Target, a RimJ/RimL family protein N-acetyltransferase from Ekhidna (possibly one domain of it): MKKFYIPLSDDLITLLPMTKEHVLEMRKLSGDADVWTWYTEDLTSPDALQDWMMKRFEESQRGEKMTYAVQLNETGGIIGSSSYGHIDWEEKGIEIGWTWLGKKYIGSGINKHMKFLMLHHAFETMEIERLELRTDELNTRSRKAMEKIGAKHDGTLRNHRSTQGRKRRNTVVYSIIKSEWPEIKTTIFKEF

Starting design, a 63-residue minibinder: MKKITEEEKEKTERMIIINIFQIITVLEMFKNNGDFSEEEKQMLIEFISKKIKRIKKLLKRLQ

Predicted complex (target, then binder):
Amino acid sequence: MKKFYIPLSDDLITLLPMTKEHVLEMRKLSGDADVWTWYTEDLTSPDALQDWMMKRFEESQRGEKMTYAVQLNETGGIIGSSSYGHIDWEEKGIEIGWTWLGKKYIGSGINKHMKFLMLHHAFETMEIERLELRTDELNTRSRKAMEKIGAKHDGTLRNHRSTQGRKRRNTVVYSIIKSEWPEIKTTIFKEF
Amino acid sequence: MKKITEEEKEKTERMIIINIFQIITVLEMFKNNGDFSEEEKQMLIEFISKKIKRIKKLLKRLQ
């Protein structure tokens, strides 16, 4: 069991280690196909969402991922999810990904709060050396969001993996390294 | 403003309850997991302290 898997919070949101019960709230948002446009899985159906939750829960219990439910502090609603994964404790590498937000929360500023909490925890508590962010090459919104938080484009993995309809995608890899975090924290995230 | 609307009152009460449940979540983690490091325990205590401060602010809005 990985020990850094603890709640993270600011005034707007709380990231809770995901439980099986969180899926009931997630179902309120998951039926909108627009949520899954760039996700590697289509979680529109209740069965698909349930399978996803069980997989992520089991992966997290084994220490392979740290999956968070994103709770809005004002309403208590679970509005999405994000995870740490590809965790390499020896080389101190980690990825933030597997992120989705309900449609109405996309572009609302919540993603920046999620990234700050997770970047801060990764670099300042878990002492990570290299943090990766990945997305579909064609996902312009996600790429711009990664660039806005100071991540640098490392490369593109050609024909990297299957997506929902079994179409292969090219995956762009962005990263933030430990030496960059202090400046990113005090400039890009100075209001945090 | 001396008066808050009924809607604002209900929202504030809901937010208090949500923060309380978030504290309960952390207390259950303490009860159910003896493997936390001292650093992790301190982080969980700080989480609770921040939620308590938020609850106090919300209670003032009901006065």

The site comprises the target's N-terminal stretch from Lys2 to Leu16, the strand and loop from Gln71 to Gly76, and the helical residue Thr125. The binder's first helix lies against target residues 73 to 76, with Gln22 hydrogen bonding to target Thr14, Gln71 and Asn73. Its second helix follows the N-terminal stretch. All structures and binding effects described here are model predictions, not experimental findings.

The first variant, Met29Thr in the binder's first helix, makes the modelled interaction much weaker. Met29 packs on the target's Pro7, whereas the threonine variant has no reliable pose. A short, partly polar side chain probably cannot replace methionine's reach to the proline ring.

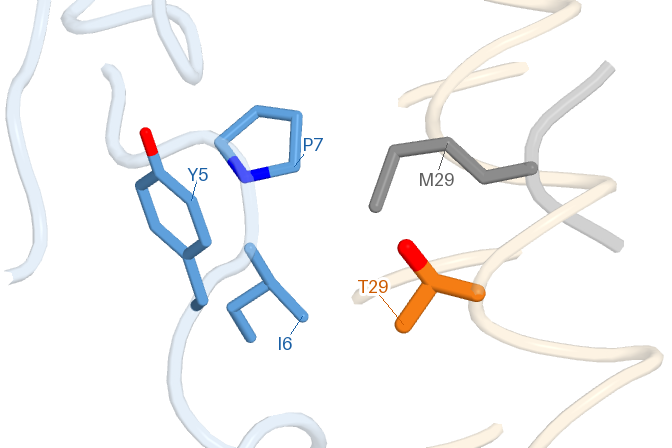
Met29Thr near target Tyr5, Ile6 and Pro7, with the old side chain gray, the new one orange and target residues blue. Throughout, dashed lines are the polar contacts of just the one model drawn; the text follows the consensus of the predictions, so the two can differ.

With Asn19Arg, also in the first helix, predicted binding is stronger. Asn19 has no consistent partner, while the longer arginine just grazes the target's Asp11 and Asn73. A positive charge near the aspartate may help, although such light contact explains little. This variant becomes the running best.

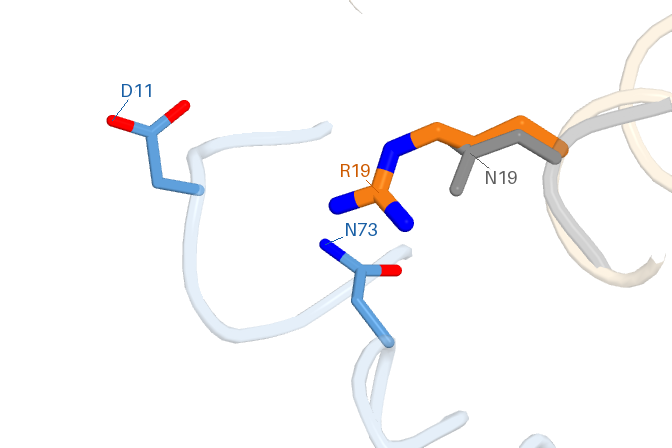
Asn19Arg near target Asp11 and Asn73.

Combining Phe47Tyr and Lys51Asp in the second helix gives what is expected to be a much weaker binder. In the running best, Phe47 rests on target Pro7, Ser9 and Thr14, and Lys51 hydrogen bonds to that same serine and threonine. The variant cannot be placed with confidence. The added hydroxyl may fit poorly, or the short, acidic aspartate may miss lysine's partners.

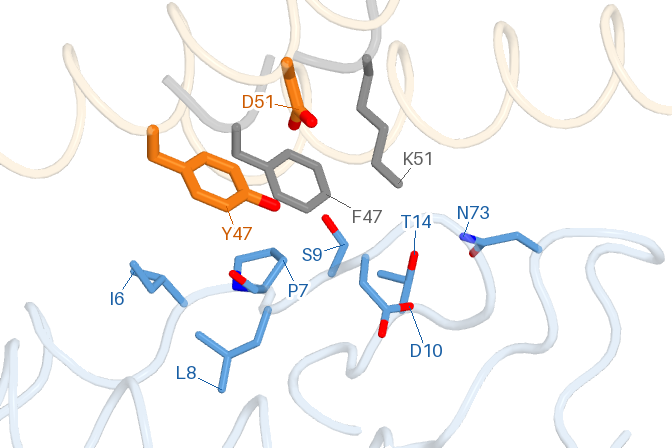
Phe47Tyr and Lys51Asp near target Pro7, Ser9, Asp10 and Thr14.

Met29Trp weakens the modelled interaction. The indole lies on target Tyr5, Ile6 and Pro17 in place of methionine's partner, Pro7. Binder Val26 picks up Pro7 and Asn33 hydrogen bonds to target Lys2, but Glu40 stops packing on target Phe4. The bulky ring appears to shift the fit unfavorably despite the new contacts.

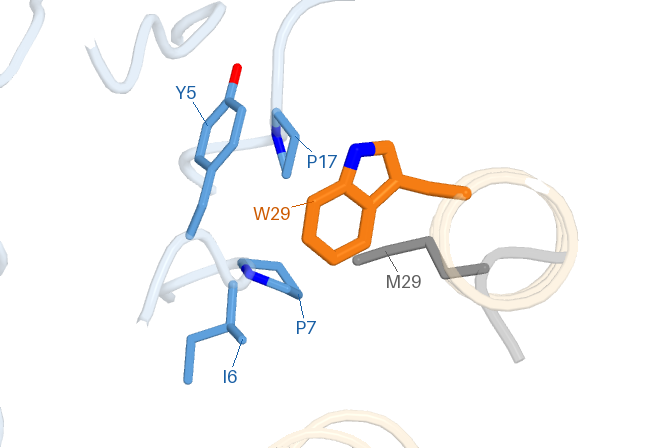
Met29Trp near target Tyr5, Ile6, Pro7 and Pro17.

Predicted binding is stronger for Glu13Ile with Ile18Val, both in the first helix. Position 13 has no lasting target contact with either side chain. At position 18, the smaller valine sits on target Asn73 and Gly76 rather than Thr75 and Gly76. Binder Arg14 now meets Thr75, and Ser37 meets target Lys2. Valine may nest better against this loop, but neither replacement is tested alone. Both are carried forward.

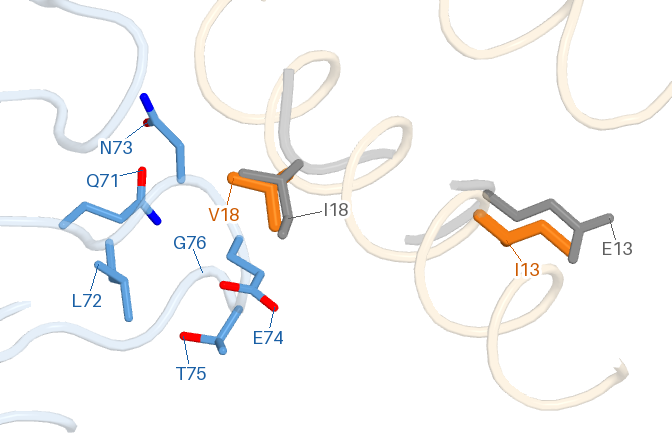
Ile18Val and Glu13Ile, shown with the target segment from Gln71 to Gly76.

For Val18Thr with Phe47Asn, the modelled interaction gets much weaker. No dependable pose emerges to compare with the packing of Val18 on target Asn73 and Gly76, or of Phe47 on Pro7, Ser9 and Thr14. Both replacements put polar groups where nonpolar surfaces rest on the target, and either could be responsible.

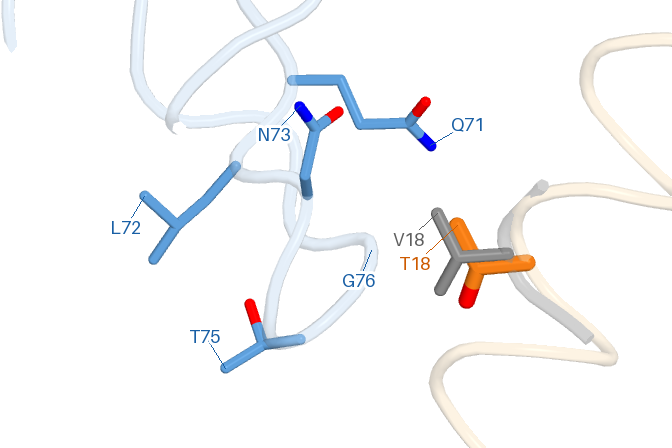
Val18Thr, with the variant laid onto the earlier design's pose, near target Asn73, Thr75 and Gly76.

The variant carrying Arg19Gln and Glu40Val is expected to be a weaker binder. Gln19 gives up arginine's light touch on target Asp11 and Asn73. Val40, in the second helix, packs on target Lys3, but its side chain cannot make glutamate's hydrogen bond to the Phe4 backbone. Binder Glu39 and Met43 also leave Phe4, and Ser37 leaves Lys2. Met29 gains target Ile6, which apparently does not offset the looser hold on the N-terminus.

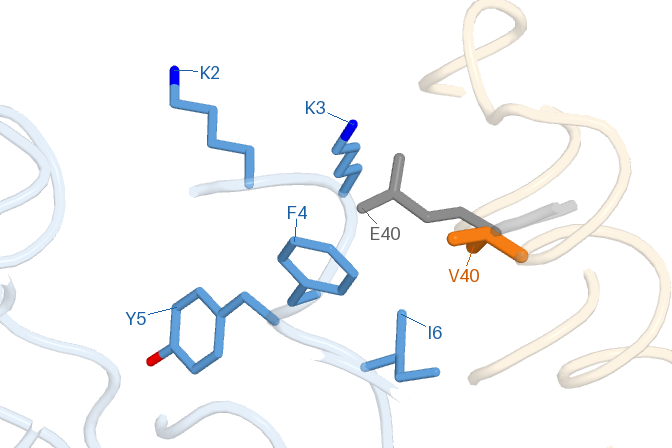
Glu40Val beside target residues Lys2 to Ile6.

Met29Asn together with Glu39Val makes predicted binding weaker. In the running best, Met29 covers target Pro7 and Pro17, and Glu39 lies against Phe4. Neither shorter replacement keeps a steady contact, and binder Ser37 and Met43 lose target Lys2 and Phe4, respectively. The result fits a need for nonpolar reach at position 29, though the two effects are not separated.

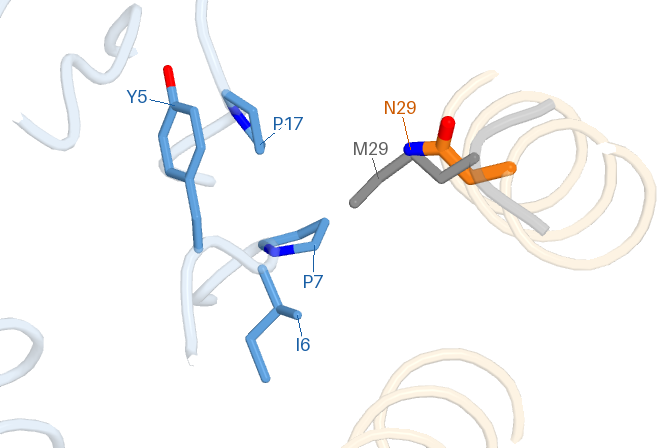
Met29Asn near target Ile6, Pro7 and Pro17.

With Phe21Ser and Thr25Val in the first helix, plus Glu39Leu and Met43Leu in the second, the modelled interaction gets stronger. Position 21 stays clear of the target, and position 25 still only brushes its Leu16. Leu39 keeps the contact with target Phe4, now through a wholly nonpolar side chain. Leu43 retains target Ile6 but drops methionine's contacts with Phe4 and Thr125. Binder Met29 gains Ile6, while Ser37 loses Lys2. Leucines plausibly suit this hydrophobic patch, but the contacts do not single out a cause. The variant becomes the running best.

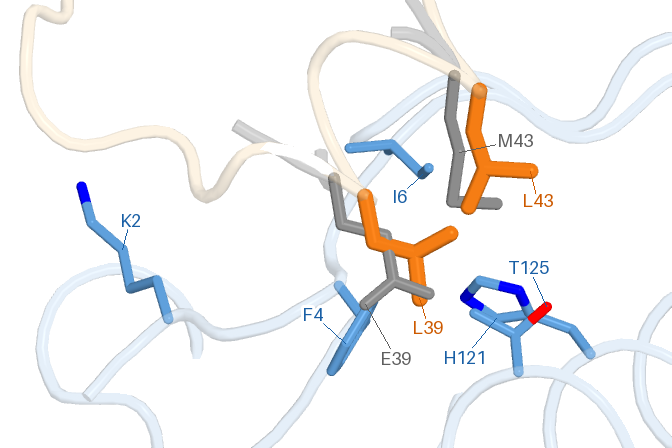
Met43Leu and Glu39Leu near target Phe4, Ile6 and Thr125.

Val18Lys with Phe47Gln is expected to be a much weaker binder. The model finds no convincing pose. A long, charged lysine replaces the compact valine on target Asn73 and Gly76, and a polar amide replaces the ring on Pro7, Ser9 and Thr14. Lost nonpolar packing at one or both places is the likely reason.

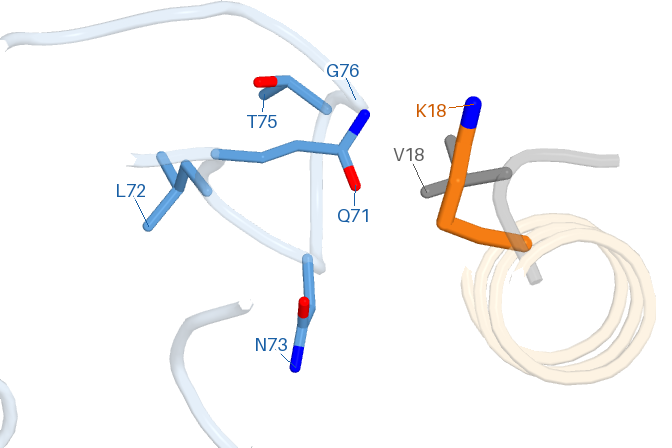
Val18Lys near target Asn73, Thr75 and Gly76.

When Glu40Tyr accompanies Phe47Leu, predicted binding is much weaker. Tyr40 packs on target Lys3 and Ile6, abandoning Phe4 and its backbone hydrogen bond. Leu47 keeps target Pro7 but not Ser9 or Thr14, suggesting that hydrophobicity alone does not substitute for the ring. Binder Val26 loses Pro7, and Arg19 loses a hydrogen bond that it makes to the target's Asn73 backbone in the running best. A new salt bridge from binder Arg54 to target Asp11 and packing of Leu43 on target Thr125 do not compensate.

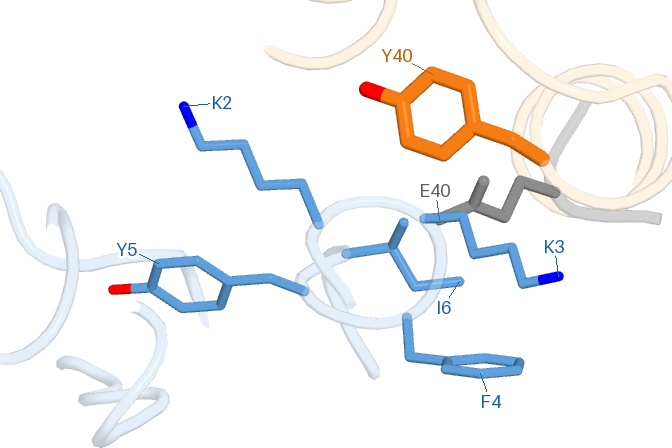
Glu40Tyr beside target residues Lys2 to Ile6.

Lys51Tyr on its own yields a weaker modelled interaction. Tyrosine keeps the hydrogen bond to target Thr14 but only packs on Ser9, whose hydrogen bonding passes to binder Lys50. Farther away, binder Arg14 and Val26 lose target Thr75 and Pro7. A flexible, positively charged lysine may suit these hydroxyls, which lie near the target's Asp10, better than a rigid ring does.

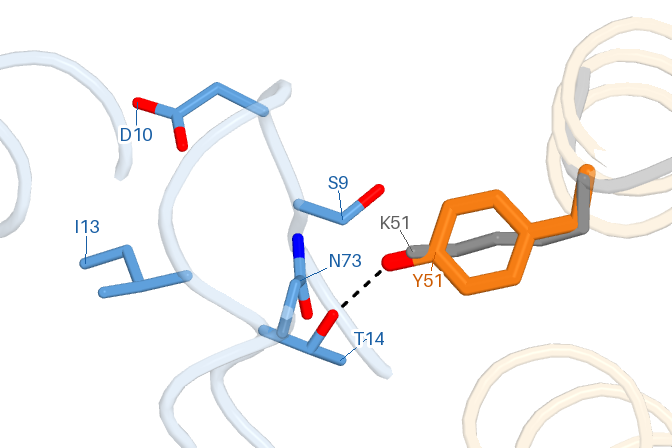
Lys51Tyr near target Ser9, Asp10 and Thr14.

Leu39Ile leaves predicted binding essentially unchanged. Leucine packs on the target's Phe4, whereas isoleucine has no regular partner, so this contact seems to contribute little. The running best keeps Leu39.

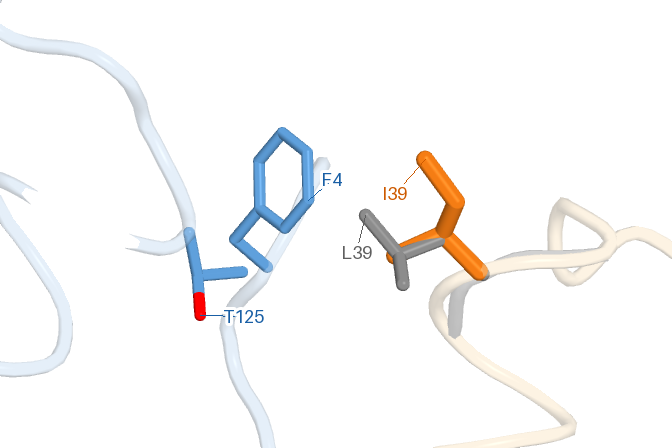
Leu39Ile near target Phe4 and Thr125.

Pairing Met29Phe with Leu39Phe makes the modelled interaction much weaker. Phe29 trades target Ile6 and Pro7 for Tyr5 and Pro17, and Phe39 moves from target Phe4 to Thr125. The departure from Pro7 echoes that of tryptophan at position 29, though either ring could contribute to the decline.

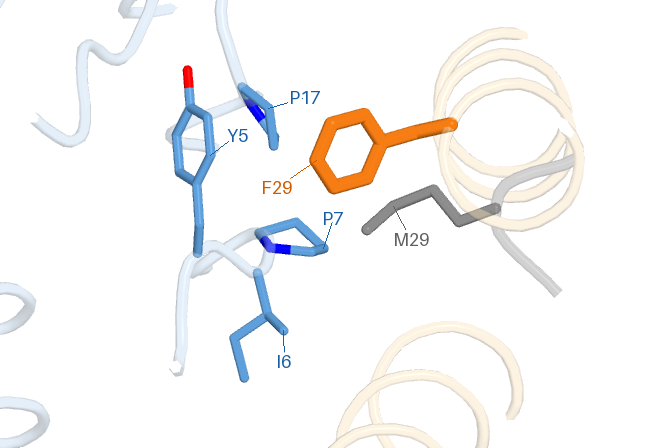
Met29Phe near target Tyr5, Ile6, Pro7 and Pro17.

Predicted binding is weaker with Val18Asn and Glu40Met. Asn18 holds target Gly76 but loses Asn73, and binder Arg14 comes off Thr75. Met40 spreads over target Phe4, Ile6 and Thr125 without glutamate's backbone hydrogen bond. Binder Leu39 leaves Phe4, and Leu43 shifts from Ile6 to Thr125. The broader packing at position 40 apparently fails to make up for these losses.

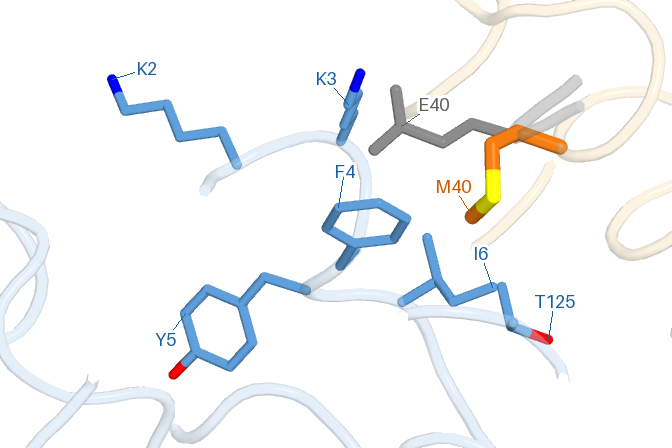
Glu40Met near target Phe4, Ile6 and Thr125.

The best design overall carries Glu13Ile, Ile18Val, Asn19Arg, Phe21Ser, Thr25Val, Glu39Leu and Met43Leu. Its interface is modelled with confidence, and it is expected to be a much stronger binder than the starting design.

Final design: MKKITEEEKEKTIRMIIVRISQIIVVLEMFKNNGDFSELEKQLLIEFISKKIKRIKKLLKRLQ

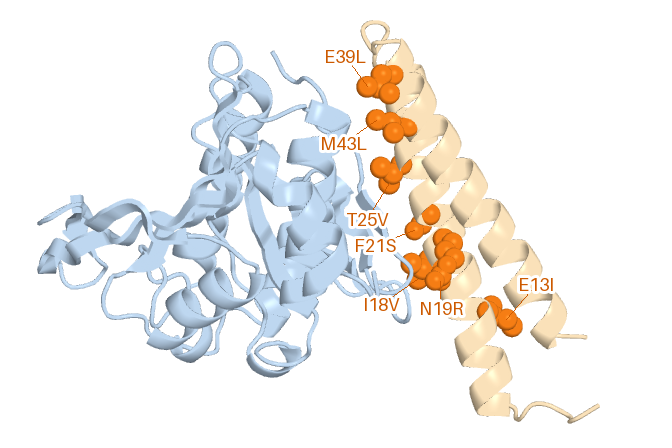
The final complex, with the target pale blue, the binder pale orange and the side chains that differ from the start as orange spheres.

For this target, the predictions favor nonpolar cover of Ile6 and Pro7, supplied by binder Val26, Met29, Leu43, Leu44 and Phe47. Position 29 does best with long, flexible methionine, and short polar or bulky aromatic side chains are to be avoided there. Every variant lacking Phe47 has much weaker predicted binding, although each also carries another replacement. Against the target's Asn73 to Gly76 loop, the preference is for compact, nonpolar valine at position 18 and arginine at 19. Position 39 accepts leucine or isoleucine.

Polar anchors surround this packing. The predictions favor Lys51 at target Ser9 and Thr14, and Glu40 at the target's Phe4 backbone, though position 40 is never varied alone. Binder Gln22, bonded to target Thr14, Gln71 and Asn73, and binder Lys11, in a salt bridge with target Glu74, persist in the final design but are untested. Larger side chains that gain new contacts by displacing the established ones are best avoided.